Engineer: The target is a DUF6968 family protein from Massilia: MTKSPIDNPIAQQHYVLVRPDGSEVAVTAKVGKPYLEEATFWRCPAALDGIDGQYPDICGEGSMQPLGLALRLIRTRLLATIEDGGKLYYPEDRSMAVDAETINVVFAG

With both chains numbered sequentially, the starting nanobody is: QVQLQESGGGLVQAGGSLRLSCAASGSTVSDYDTTWYRQAPGKQREWVATMFPDGNIIYASSVEGRFTLSRDNAKNTVYLQMNSLKPEDTAVYYCNLINEHTAYWGQGTQVTVSS

Modelled complex:
């Protein structure tokens, strides 16, 4: 059964990825609101649509940890995509590729 | 210079297990996000799992519950324990170390799962 997308993301960022073979895909990085599961641990919904799709909800000890891990996973995956030869662009501006420095700033705070 | 050497691949029957190793020299693996990827012939490289420096691990849905990522800091080596292998797990598996400044890739190790 196909899971629904994150309905109410608390943050998101759109890109266009151009792969080394010239193919293009719309990419959406998003995180949802952390929630408490079974009174003992927190989860955070996260997705990188266009690259990895929706992740299993990220688990952590408090609400802050799974949120931080979700952002860090997205950062790691975008950096790896660029390093593997992908070119990321903002959808509104195809003249400037998003580089690793920009990814690190956006996802590091 | 940092070098990554994957090993542990091979031919295995469906339902079987393999343990892949990624040994690093010239750098400390616990300073990086450590990721395994895999690539089947003619397909895009697929993310498998990532371990962060603090030891937290996230797996792709397709392998969760079957694969286990671990790290031995004394040997400067990351392991991928692959259980309940399926023919669709057949691929070249690559180890990647990445942080905000640098990225390193290994040469890959072939895993073939026969039915």

Analyst: All structures and binding effects here are model predictions, not experimental findings.

Engineer: How does Pro53Phe in the binder affect binding strength?

Analyst: Predicted binding strength decreases. Pro53, in CDR2, rests against target Arg72. The phenylalanine variant has no reliable modelled pose, so the cause is unclear.

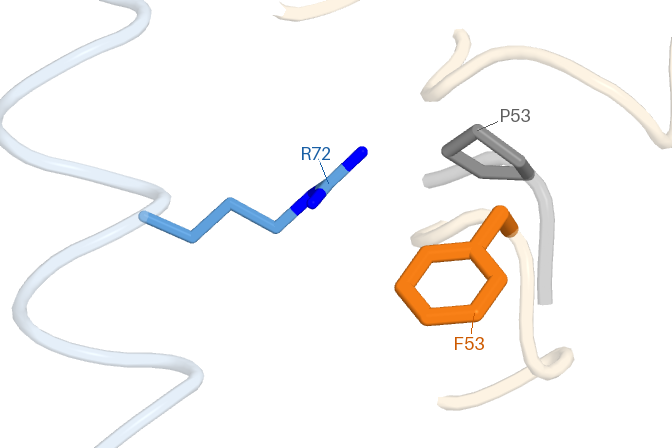
Pro53Phe beside target Arg72, with the old side chain gray, the new one orange and target residues blue. Throughout, dashed lines are the polar contacts of just the one model drawn; a bond that most other predictions lack is treated as absent in the text.

Engineer: How would Phe52Met fare against the parent sequence?

Analyst: Likely worse. Phe52, also in CDR2, lies against target Leu69, Arg72 and Leu73. Methionine yields no dependable pose; perhaps a flexible chain replaces the flat ring poorly.

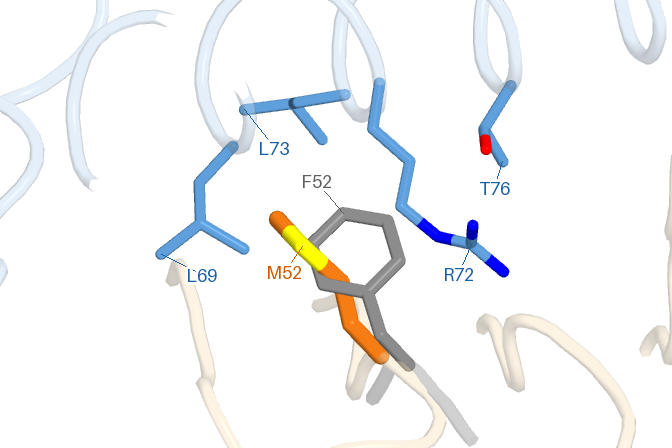
Phe52Met with target Leu69, Arg72, Leu73 and Thr76.

Engineer: Does Ile58Glu weaken the interaction?

Analyst: Yes, it is predicted to weaken it greatly. The binder's Ile58, in CDR2, meets the target's Ile58 and Leu73. The variant cannot be placed reliably, plausibly because burying a charge against these hydrophobic residues is costly.

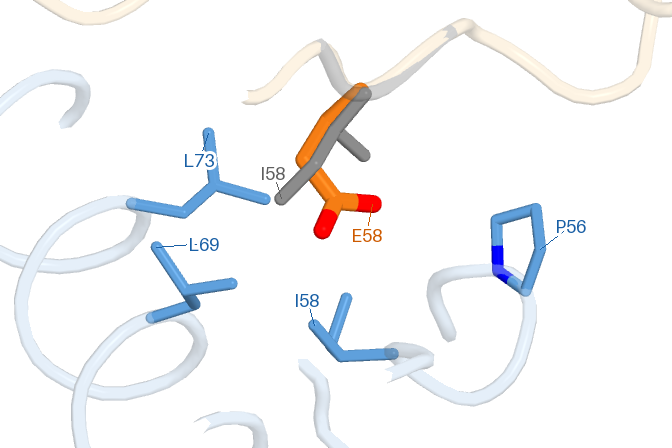
Ile58Glu overlaid on the parent's pose, with target Pro56, Ile58, Leu69 and Leu73.

Engineer: Do Phe52Trp, Ile57Ala and Glu100Ser together compromise binding?

Analyst: Yes, modelled binding suffers. In the parent sequence, Phe52 contacts the target helix, Ile57 has no steady partner, and CDR3's Glu100 makes a backbone hydrogen bond to target Asn104. The variant's pose is uncertain, and no single mutation can be blamed.

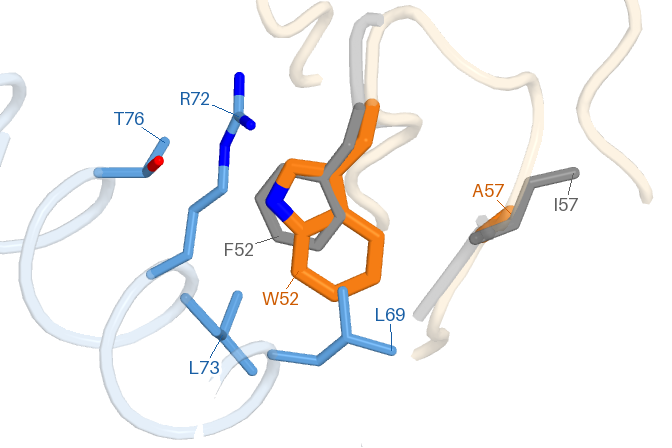
Phe52Trp and Ile57Ala with target Leu69, Arg72 and Leu73.

Engineer: What does Phe52Tyr do to affinity?

Analyst: It lowers predicted affinity sharply, leaving no trustworthy pose. Tyrosine adds only a hydroxyl, which may lack room or a partner where the ring meets target Leu69, Arg72 and Leu73.

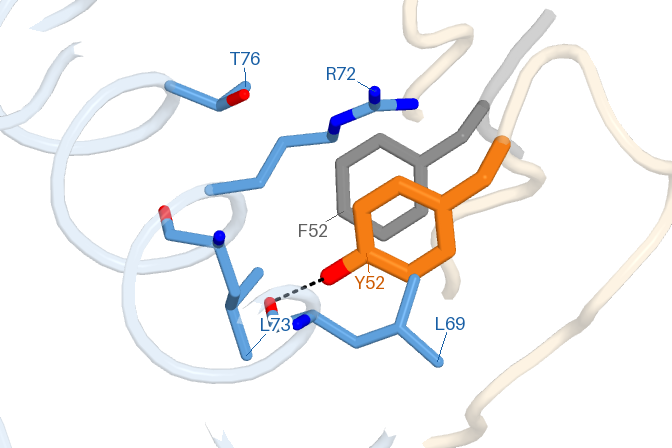
Phe52Tyr with target Leu69, Arg72 and Leu73.

Engineer: Is combining Phe52Trp, Pro53Phe and Asn99Thr worth it?

Analyst: Probably not; binding is predicted to fall steeply. Phe52 and Pro53 both contact target Arg72, while CDR3's Asn99 grazes target Leu79. Enlarging two neighbours might crowd the loop, but there is no reliable pose to confirm that.

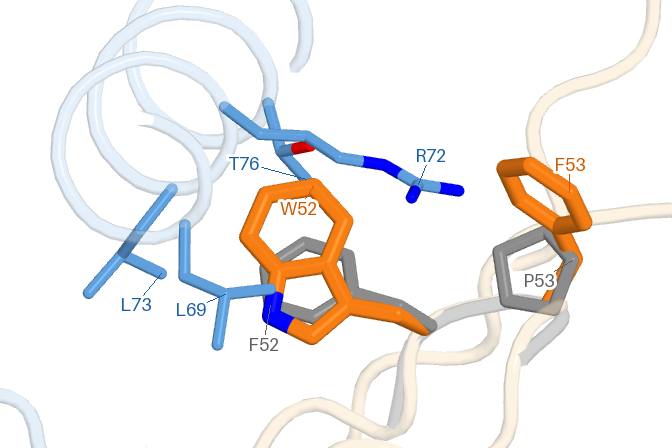
Phe52Trp and Pro53Phe overlaid on the parent's pose, with target Leu69, Arg72 and Leu73.

Engineer: What is the impact of Phe52Trp, Asp54Thr and Tyr59Leu?

Analyst: Predicted binding strength increases greatly, and this variant becomes the parent sequence. Trp52 keeps phenylalanine's contacts, reaches target Ile58 and hydrogen-bonds to the backbone of target Leu69. Thr54 brushes that leucine, whereas Asp54 had no steady contact, and position 59 still grazes target Pro56. Binder Asp33 leans onto target Arg72 but loses its salt bridge to target Arg75.

Tryptophan's broad ring and NH donor appear to suit this site. However, both earlier variants containing it fare worse, so the accompanying mutations seem to matter.

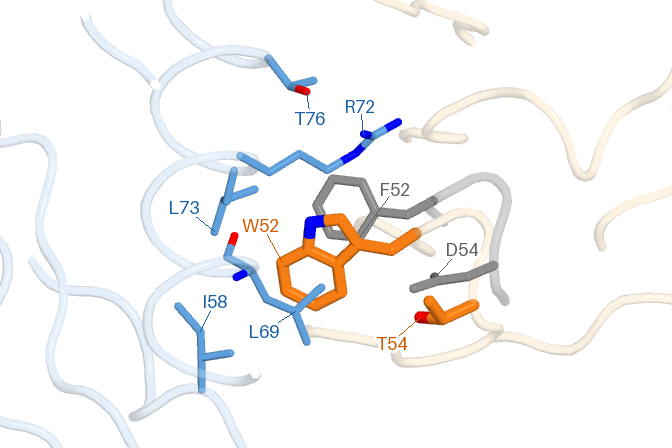
Phe52Trp and Asp54Thr with target Ile58, Leu69, Arg72 and Leu73.

Engineer: Were this parent sequence to carry Glu100Ser, how would it fare?

Analyst: Likely worse. Ser100 keeps the backbone hydrogen bond to target Asn104 and adds contact with target Gly109. But binder Trp52 loses its hydrogen bond to target Leu69, which may contribute to the decline.

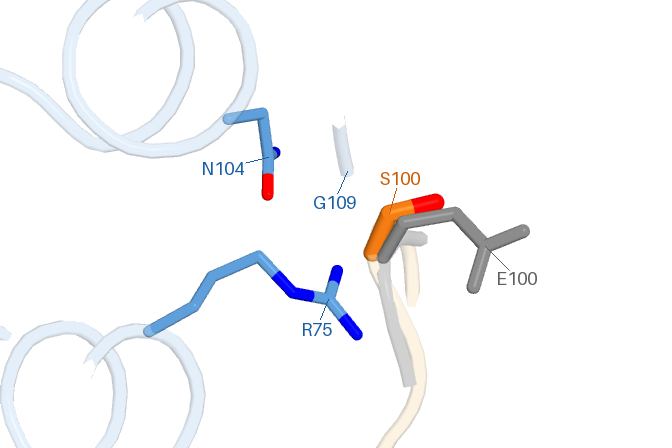
Glu100Ser with target Arg75, Asn104 and Gly109.

Engineer: Do Pro53Phe, Glu100Ser and Ala103Ser together weaken the interaction?

Analyst: No, the modelled interaction tightens, and all three are carried forward. Phe53 meets target Arg72 as proline did, position 100 switches its backbone hydrogen bond from target Asn104 to Arg75, and CDR3's Ser103 touches target Glu83 more lightly than alanine.

In the framework, Tyr37 gains packing against target Ala80 and Trp47 against target Leu73, although hydrogen bonds to target Thr76 and Arg77 disappear. Two of these mutations were unfavourable alone, suggesting that their effects depend on context.

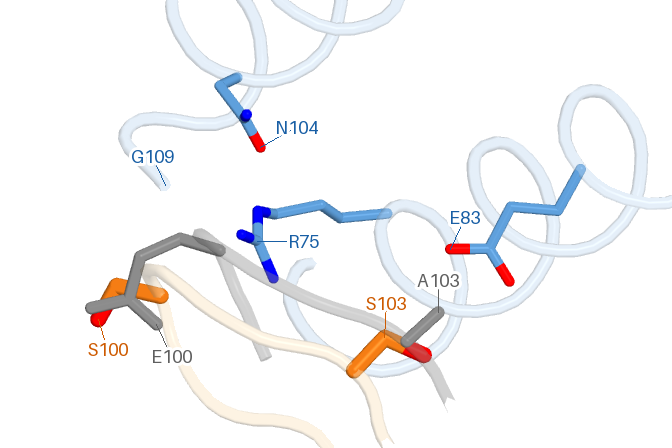
Glu100Ser and Ala103Ser with target Arg75, Glu83 and Asn104.

Engineer: Does Ile98Ser compromise binding?

Analyst: No, it is a predicted improvement and joins the parent sequence. By now CDR3's Ile98 only skims target Thr76 and Leu79, and serine skims just Thr76. Meanwhile, Ser100 gains a backbone hydrogen bond to target Asn104, and Ser103 a hydrogen bond to target Glu83. The smaller residue may let the loop settle better.

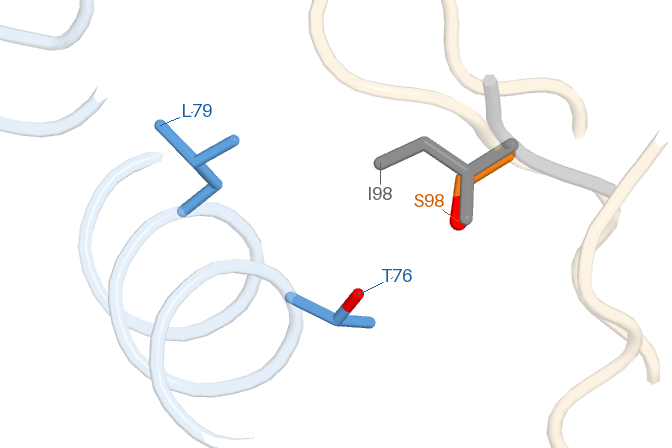
Ile98Ser with target Thr76 and Leu79.

Engineer: What do Asp33Glu, Trp52Ala and Leu59Tyr do to affinity?

Analyst: They lower computed affinity drastically, and no dependable pose emerges. Alanine removes the ring that contacts four target residues, a plausible cause. Lengthening CDR1's Asp33 could also disturb its salt bridge with target Arg72, and the change beside target Pro56, at binder position 59, cannot be ruled out.

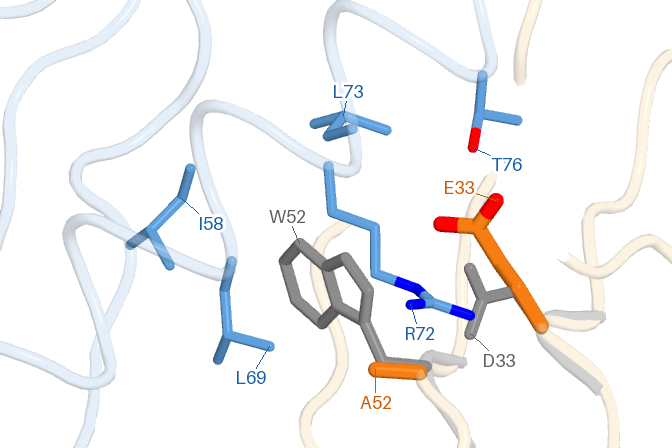
Trp52Ala and Asp33Glu overlaid on the parent's pose, with target Ile58, Leu69, Arg72 and Leu73.

Engineer: Is the reversion Phe53Pro worth it?

Analyst: Not for binding; no real change is expected, so Phe53 stays. Either residue lies against target Arg72. Binder Asp33 gains a hydrogen bond to target Thr76, perhaps offsetting the loss of binder Trp52's hydrogen bond and of Thr50's packing against target Leu73.

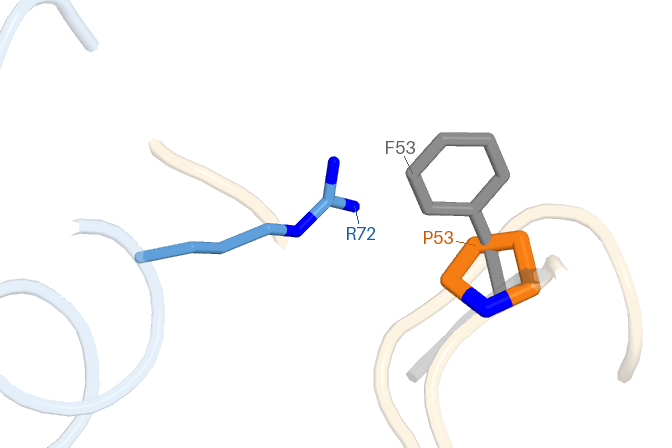
Phe53Pro beside target Arg72.

Engineer: How do Thr54Ile, Leu59Pro and Ser103Thr affect binding strength?

Analyst: Predicted strength decreases sharply. Ile54 makes fuller contact than threonine, against target Gln65 and Leu69, but Thr103 loses the hydrogen bond to target Glu83. Pro59 still grazes target Pro56, yet may distort the binder's backbone. These effects cannot be separated.

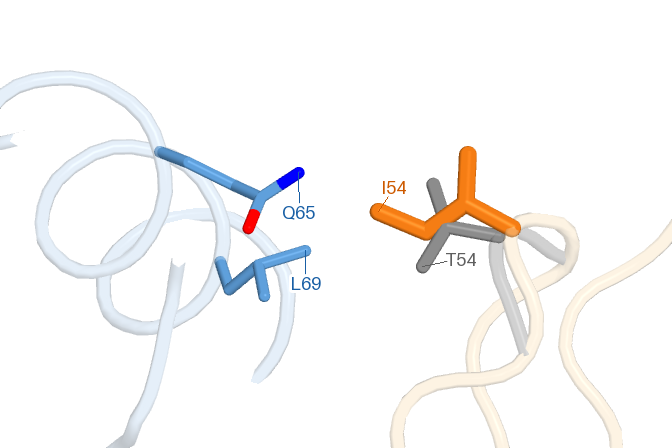
Thr54Ile with target Gln65 and Leu69.

Engineer: How would a variant with Asn56Arg, Ser98Asp and Asn99Leu fare?

Analyst: Likely worse than the parent sequence. CDR2's Arg56 trades a hydrogen bond to the backbone of target Cys59 for more packing and a salt bridge with target Glu61. Asp98 pairs with target Arg75 and hydrogen-bonds to Thr76, while position 99 loses its faint touch on target Arg72.

Binder Ser100 again swaps target Asn104 for Arg75, and binder Asp33 and Glu64 lose packing. The new salt bridges may not repay these losses and the cost of stripping water from the charges.

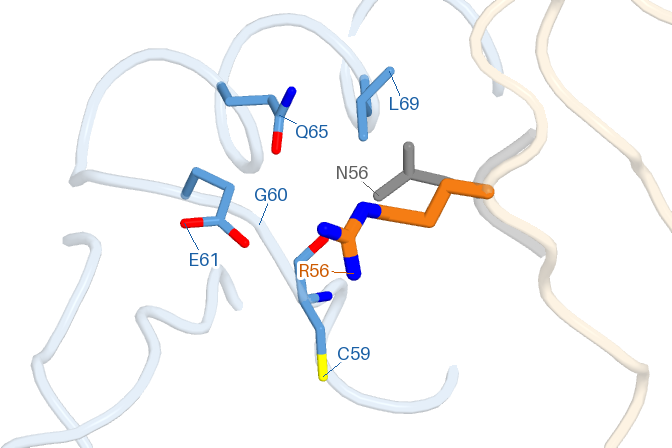
Asn56Arg with target Cys59, Gly60, Glu61 and Leu69.

Engineer: Does Thr35Pro weaken the interaction?

Analyst: Yes, severely, according to the prediction. Thr35, in CDR1, only brushes target Thr76, and the variant has no reliable pose. Proline lacks a backbone NH and may disrupt the strand supporting the binding face.

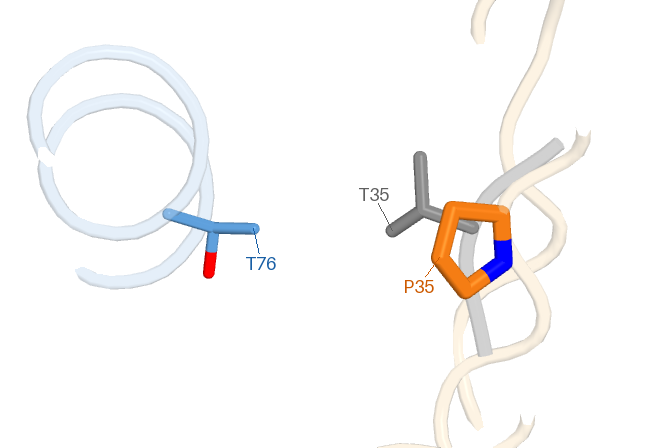
Thr35Pro beside target Thr76.

Engineer: Do Thr50Ser, Ile58Leu and Asn99Lys compromise binding?

Analyst: Yes, predicted binding suffers greatly. In CDR2, Ser50 retains little of threonine's contact with target Leu73, and Leu58 exchanges that same partner for target Tyr55. Lys99 finds no steady contact. The pose shifts, and binder Arg45 loses its salt bridge to target Asp84. Looser packing around Leu73 is a possible cause.

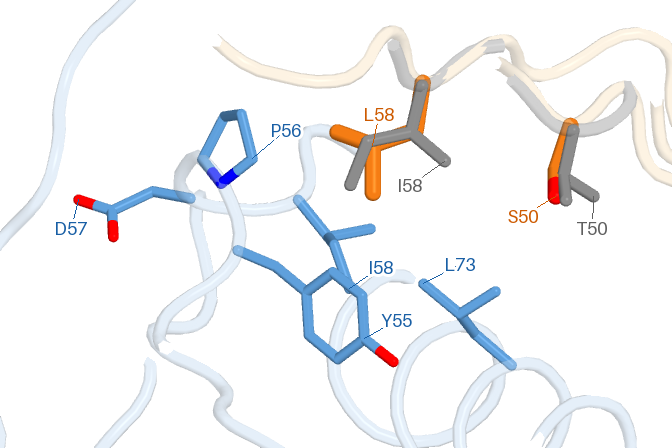
Ile58Leu and Thr50Ser with target Tyr55, Pro56, Ile58 and Leu73.

Engineer: Which design comes out best?

Analyst: The one carrying Phe52Trp, Pro53Phe, Asp54Thr, Tyr59Leu, Ile98Ser, Glu100Ser and Ala103Ser. It has a confidently modelled interface and is predicted to bind far better than the start: QVQLQESGGGLVQAGGSLRLSCAASGSTVSDYDTTWYRQAPGKQREWVATMWFTGNIILASSVEGRFTLSRDNAKNTVYLQMNSLKPEDTAVYYCNLSNSHTSYWGQGTQVTVSS

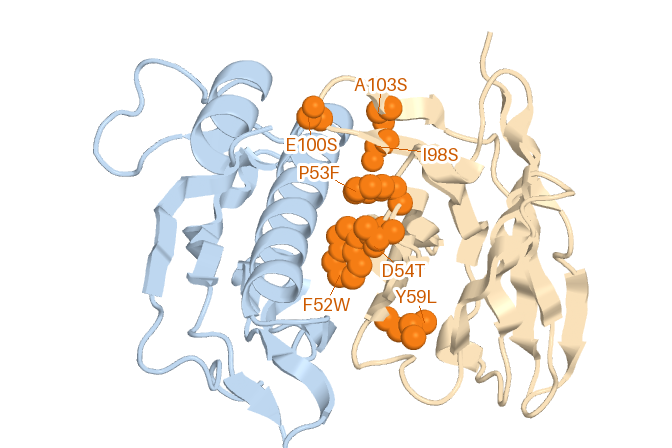
The final complex, with the target pale blue, the binder pale orange and side chains that differ from the start as orange spheres.

Engineer: What does this target want from a binder?

Analyst: The predictions favor close hydrophobic packing over target Ile58, Leu69 and Leu73, supplied by binder Trp47, Thr50, Ile58 and Trp52, the last in company with Thr54 and Leu59. Binder position 53 accepts phenylalanine or proline in this setting.

Around that patch, they favor polar partners: binder Asp33 for target Arg72, Arg45 for target Asp84, Asn56 for the backbone of target Cys59, and Ser103 and Trp105 for target Glu83. A small serine at 98 appears to help CDR3 form its hydrogen bonds.

They disfavor methionine or tyrosine at binder position 52, glutamate at 58 and proline at 35. Combinations containing Ala52 or Pro59 also fare poorly, and extra contacts are no guarantee of a gain when existing ones are lost.